Changing a minibinder against a DUF3037 domain-containing protein

The target is a bacterial DUF3037 domain-containing protein.

Target sequence: MPMPDSADQPRPQSHPYEYALIRVVPRVDREEFVNVGVILLCRTLHFLDLRLRVDEARLLALHPGVDLDQVRAHLALIPQVMAGAGPFAGLDRAERFRWVAAPHSTTVQASPIHSGLCQDPVTALEQIFNKMVG

Starting binder sequence: MSKEKEENLRFYIRELIKGLRNAEKEGYDVEKWGKILKIMIEDILGYVPSEEEFNKIYDEIYKEMQ

All structures and binding effects here are computed, not measured, and may be mistaken.

The first step changes E to M at position 15, in the binder's first helix. The starting design has no reliable placement on the target, so E15 has no known contacts. The predicted affinity conferred by M15 exceeds that of the start, making this the baseline. Methionine lies against target L91, E95 and W99, probably suiting that partly oily, partly acidic patch better than a negative charge does.

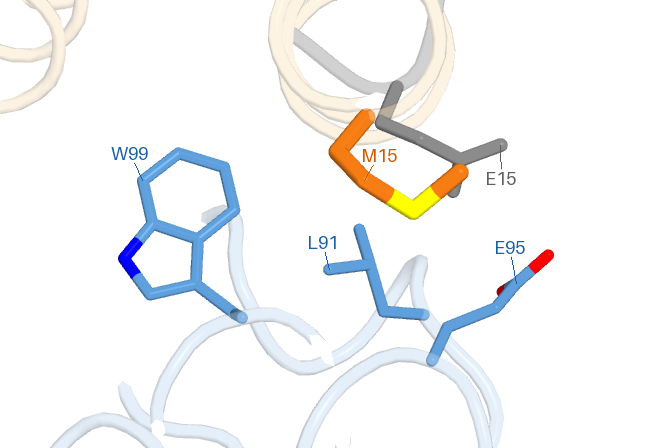
E to M at position 15 near target L91, E95 and W99, with the old side chain gray, the new one orange and target residues blue. Each close-up shows one of several predicted models, with close polar atoms joined by dashes; the text counts only contacts that most of the models share.

Next comes M to Y at position 15, replacing the side chain that meets target L91, E95 and W99. The change is predicted to be very unfavorable for binding and is dropped. The binder loses its defined placement, perhaps because a rigid ring is too bulky here.

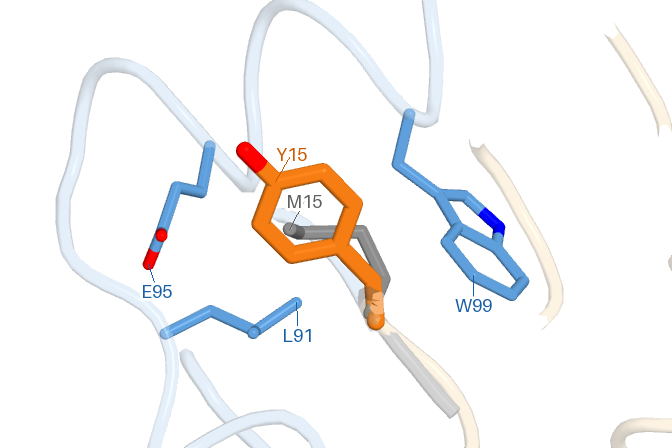
M to Y at position 15, beside target L91, E95 and W99.

The next step combines K to I at position 18 with Y to H at position 28. Binder K18 forms a salt bridge with target E95, while Y28, in a loop, rests on target G86. Predicted binding goes down sharply, and the baseline stays. No dependable complex emerges. Isoleucine cannot form the salt bridge, though either change could be responsible.

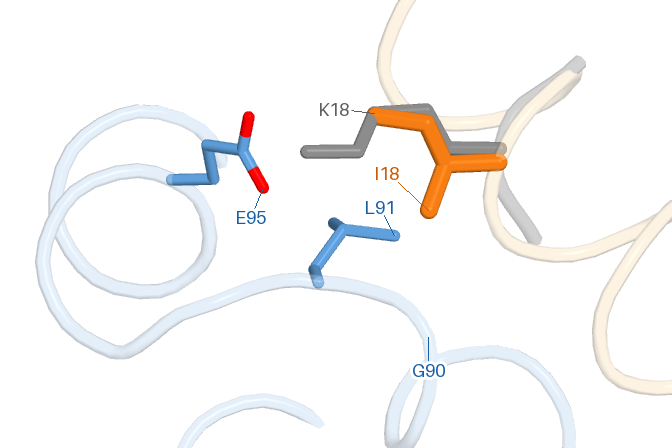
K to I at position 18, overlaid on the earlier design's pose, with target G90, L91 and E95.

In the second helix, L to I at position 37 accompanies I to A at position 44. Binder L37 touches target P87 and F88; I44 touches target W99 and H104 and makes a backbone hydrogen bond with S105. The pair's modelled affinity trails the baseline's, so it is discarded. Placement becomes uncertain, possibly because alanine covers less surface or isoleucine branches awkwardly.

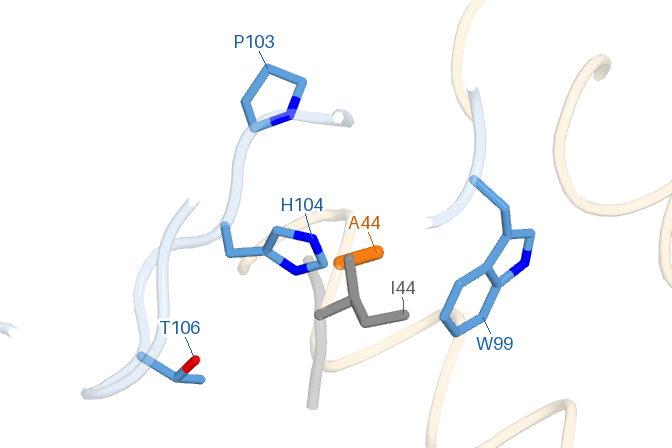
I to A at position 44, near target W99, P103, H104 and T106.

F to E at position 11 is then paired with L to R at position 45. Binder F11 leans on target R98, and L45 grazes target S105. The combination is computed to be strongly unfavorable for binding and is left behind. The model cannot settle on a complex; trading hydrophobic side chains for charged ones may disturb the interface or the fold.

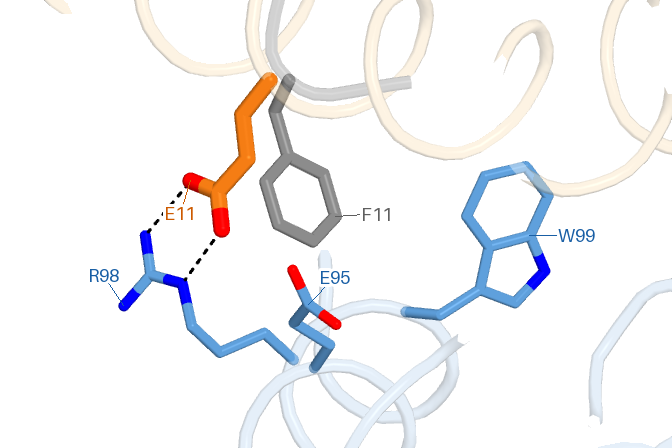
F to E at position 11, near target E95, R98 and W99.

Now the changes are F to Y at position 11 and N to H at position 22. Binder F11 contacts target R98, and N22 contacts target A89 and G90. Predicted binding goes up greatly, and both enter the baseline. The new residues keep those partners, while binder D43 gains a hydrogen bond to target H104. Polar rings may suit these sites, but the credit cannot be divided.

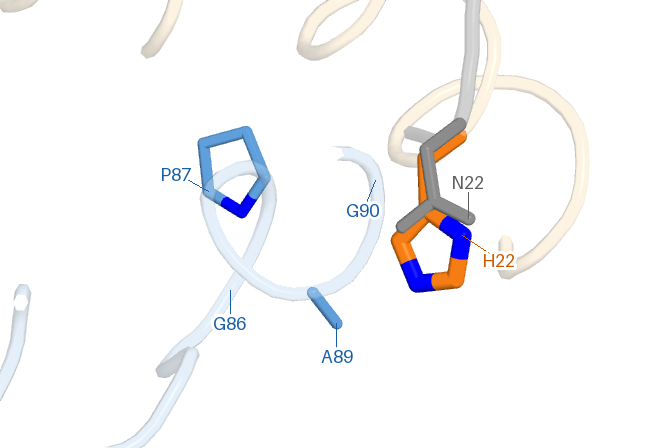
N to H at position 22, with target G86, P87, A89 and G90.

Y to F at position 12 removes the hydroxyl from a first-helix ring that touches target W99. The expected affinity falls below the baseline's, so tyrosine stays. F12 still meets target W99 and adds A102, and binder D43 gains a backbone hydrogen bond involving target S105. These contacts do not explain the loss.

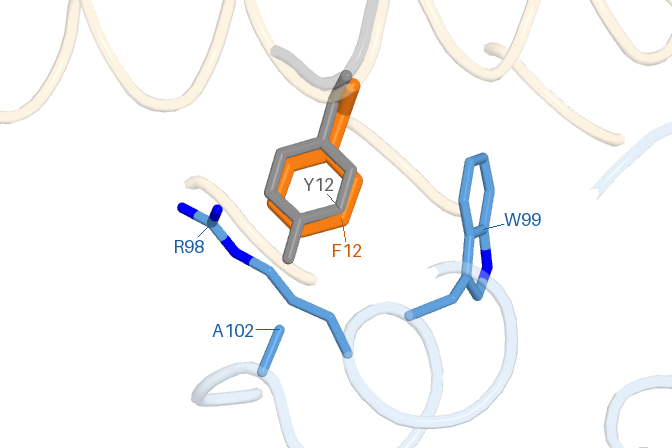
Y to F at position 12, near target R98, W99 and A102.

The following step makes M to L at position 15 and G to A at position 19. Binder M15 meets target L91, E95 and W99, while G19 only brushes target P87 and L91. Together they are predicted to favor binding, and both are carried forward. L15 keeps the same partners, and binder A19 and H22 settle against target P87. Binder L37 leaves that proline, and N8 loses a hydrogen bond to target R98. Leucine may fit more snugly, or alanine may steady the helix.

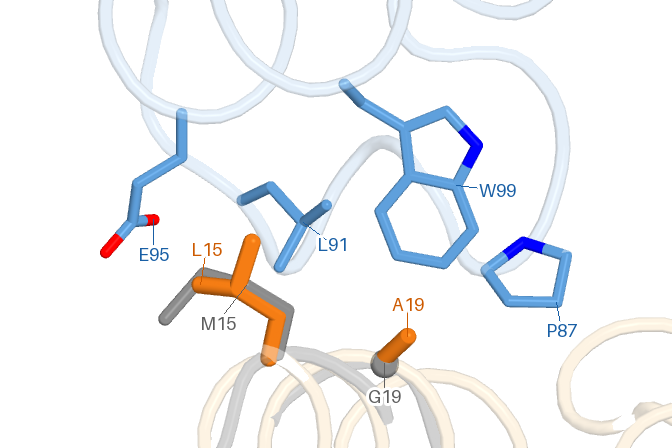
M to L at position 15 and G to A at position 19, with target P87, L91, E95 and W99.

L to Q at position 15 comes with M to F at position 40. Binder L15 sits on target L91, E95 and W99, and M40, in the second helix, on target F88 and W99. Modelled binding drops steeply, and neither is kept. Q15 retains leucine's neighbors, F40 leaves target F88 and reaches L77, V81 and H104, and binder K18 stops nestling against target E95. A polar amide on an oily patch, or an oversized ring, may outweigh the added reach.

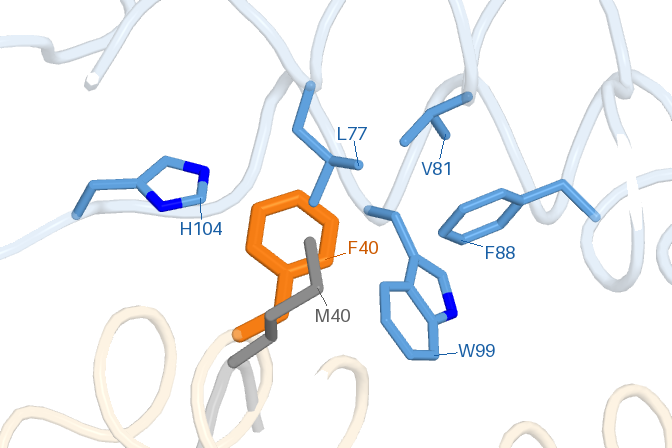
M to F at position 40, among target L77, V81, F88, W99 and H104.

Next are A to M at position 23 and D to T at position 43. Binder A23 touches target P87; D43 lies against target H104 and hydrogen bonds to S105, including its backbone. The pair's predicted affinity is far below the baseline's, and it is rejected. No trustworthy placement remains. Methionine may crowd the proline, or threonine may fail to replace aspartate's hydrogen bonds.

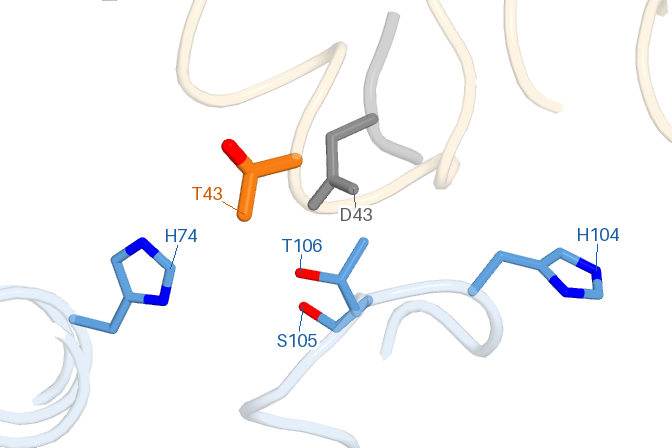
D to T at position 43, near target H74, H104, S105 and T106.

Y to E at position 11 joins A to Y at position 19, altering the residues that face target R98 and P87, respectively. This is computed to be highly unfavorable for binding, so the baseline stands. The binder again lacks a clear position. Glutamate gives up the ring beside the arginine, and tyrosine may not fit in alanine's space.

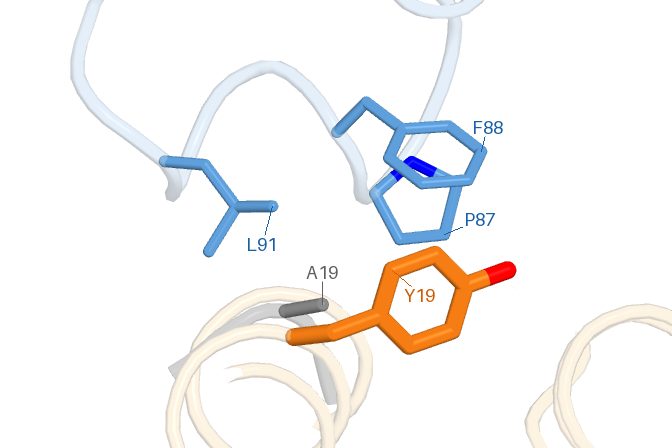
A to Y at position 19, near target P87, F88 and L91.

L to A at position 16 shortens a first-helix residue with no lasting target contact. Predicted binding goes down, and leucine is retained. A16 skims target W99, and binder Y12 picks up target A102. Leucine may matter indirectly, by bracing the binder's helices.

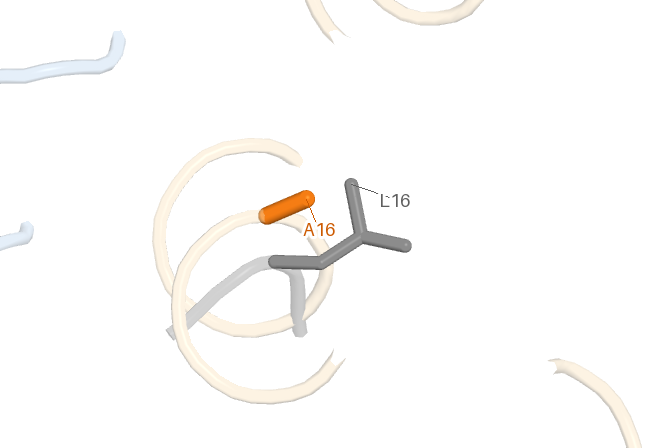
L to A at position 16, with no target residue near enough to draw.

I to V at position 39 trims a second-helix residue that also lacks a steady target partner. The modelled affinity roughly equals that of the baseline, which is kept. Valine likewise stays clear of the target, probably explaining the tolerance.

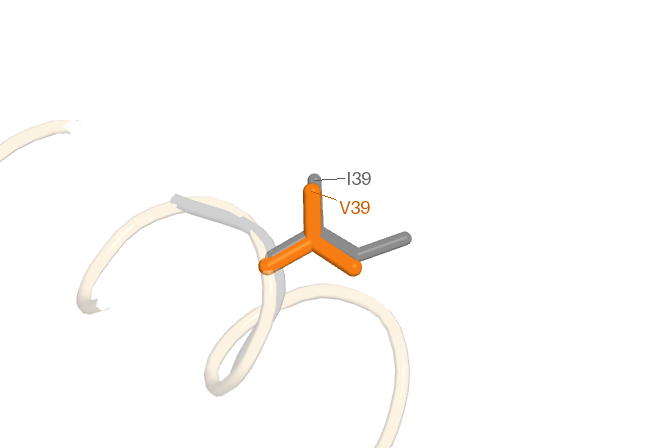
I to V at position 39, with no target residue within drawing range.

A to V at position 19 and A to L at position 23 enlarge the alanines resting on target P87. The pair is predicted to be very unfavorable for binding and is set aside. Both still touch target P87, and V19 adds L91, but binder H22 loses target P87 and Y28 loses target G86. The extra bulk may prop the binder away from this region.

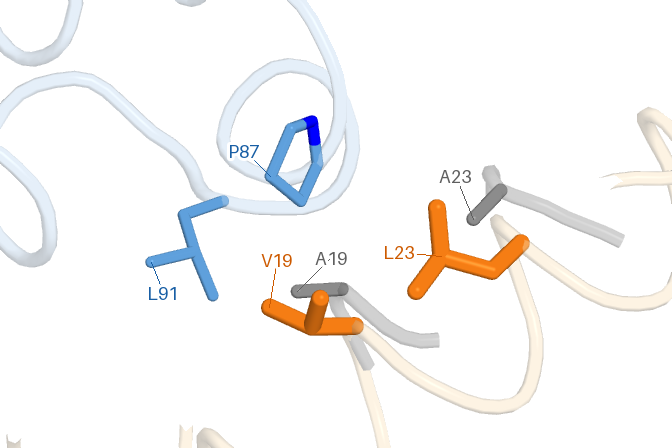
A to V at position 19 and A to L at position 23, with target P87 and L91.

Y to F at position 11 and H to N at position 22 restore the starting residues. Binder Y11 contacts target R98, and H22 spans target P87, A89 and G90. Computed binding falls heavily, so the baseline holds. F11 keeps its partner; N22 loses target P87 but hydrogen bonds to the backbone of G86. That bond apparently cannot make up for losing histidine's ring, tyrosine's hydroxyl or both.

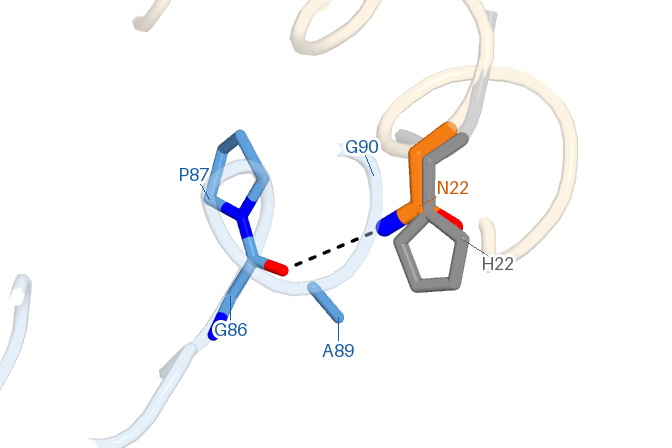
H to N at position 22, beside target G86, P87, A89 and G90.

Y to F at position 11 now accompanies L to V at position 15. Binder Y11 meets target R98, and L15 meets target L91, E95 and W99. The predicted affinity trails the baseline's, and both are dropped. Those contacts persist, F11 adds target E95, and binder N8 hydrogen bonds to target R98. Valine may underfill the site, or the hydroxyl may be missed.

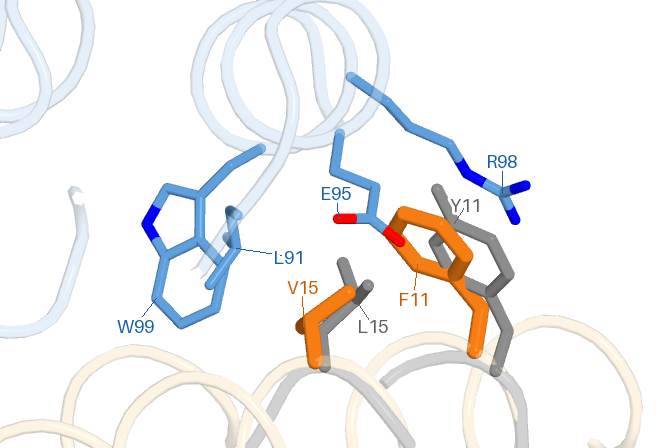
L to V at position 15 and Y to F at position 11, with target L91, E95, R98 and W99.

I to Q at position 41 is tested with I to M at position 44. Both isoleucines touch target W99, and I44 also meets target A102 and H104. The changes are expected to be strongly unfavorable for binding and are not adopted. M44 keeps its neighbors, but Q41 loses steady contact. Less hydrophobic cover for the tryptophan is a plausible cause, though methionine may contribute.

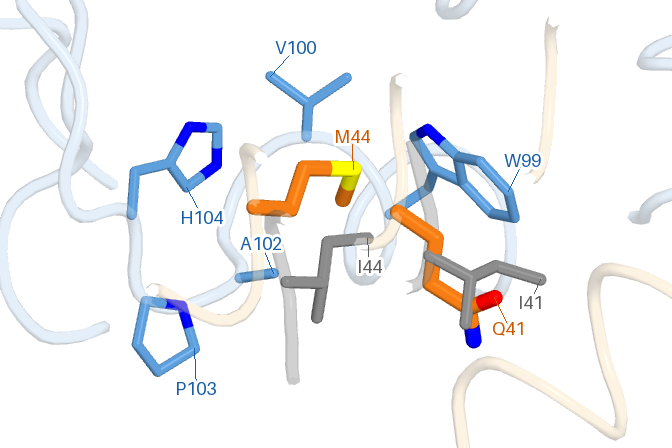
I to M at position 44 and I to Q at position 41, near target W99, A102 and H104.

Y to L at position 11 comes with L to I at position 15. The outgoing tyrosine faces target R98, and the outgoing leucine target L91, E95 and W99. Predicted binding goes down a long way, leaving the baseline unchanged. L11 still touches target R98, while I15 loses target E95. The arginine may prefer an aromatic face, and branching near the backbone may suit position 15 poorly.

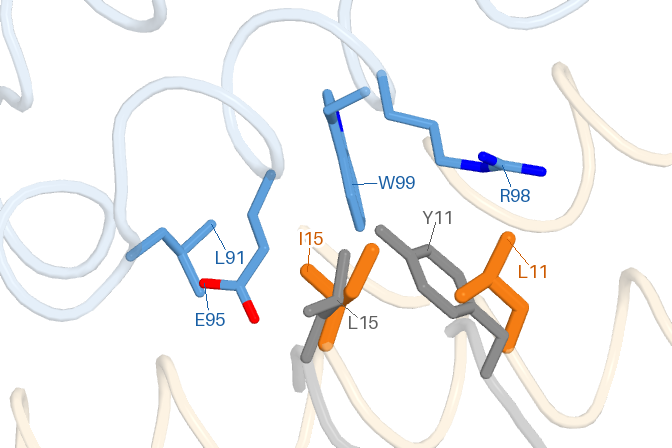
L to I at position 15 and Y to L at position 11, with target L91, E95, R98 and W99.

Y to F at position 11 is combined with D to N at position 43. Binder Y11 lies on target R98, while D43 touches target H104 and hydrogen bonds to S105. The modelled affinity is lower than the baseline's, so neither is taken. F11 stays on target R98, but N43 merely grazes target H104 and S105. The lost hydrogen bonds may matter, although position 11 changes too.

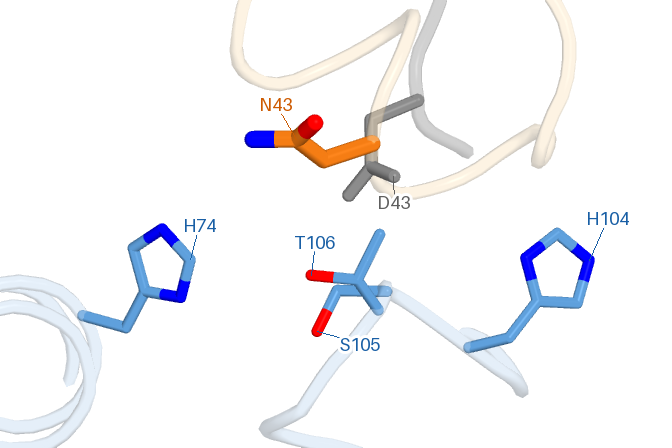
D to N at position 43, near target H74, H104, S105 and T106.

The best design carries Y11, L15, A19 and H22. It is predicted to bind far better than the start, with a confidently modelled interface.

Final binder sequence: MSKEKEENLRYYIRLLIKALRHAEKEGYDVEKWGKILKIMIEDILGYVPSEEEFNKIYDEIYKEMQ

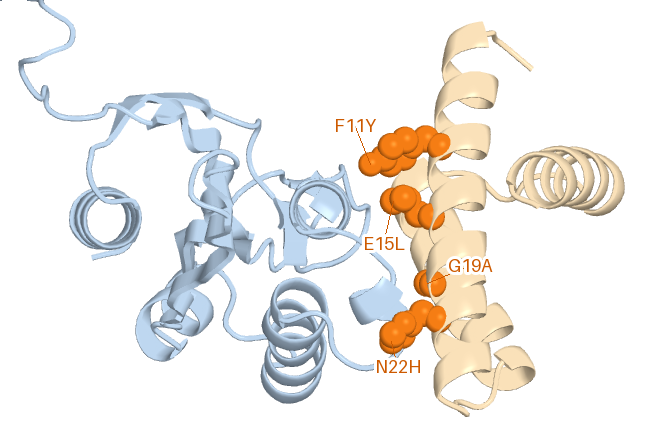
The final complex, with the target pale blue, the binder pale orange and side chains that differ from the start as orange spheres.

The predictions favor a hydrophobic center around target W99, F88 and L91, supplied by binder Y12, L15, L37, M40, I41 and I44, with L16 probably supporting the fold. Position 15 does best with a medium-sized nonpolar side chain. Near target G86 to G90, they favor small alanines at binder positions 19 and 23, alongside H22, Y28 and W33. At the polar edges, they favor binder Y11 against target R98, K18 paired with target E95, and D43 hydrogen bonding to target S105.

They disfavor bulk facing target P87, polar replacements in the hydrophobic center, a ring at binder position 15, and removing the hydroxyl of binder Y12. Many of these preferences rest on paired changes and remain tentative, and extra contacts alone do not ensure better predicted binding.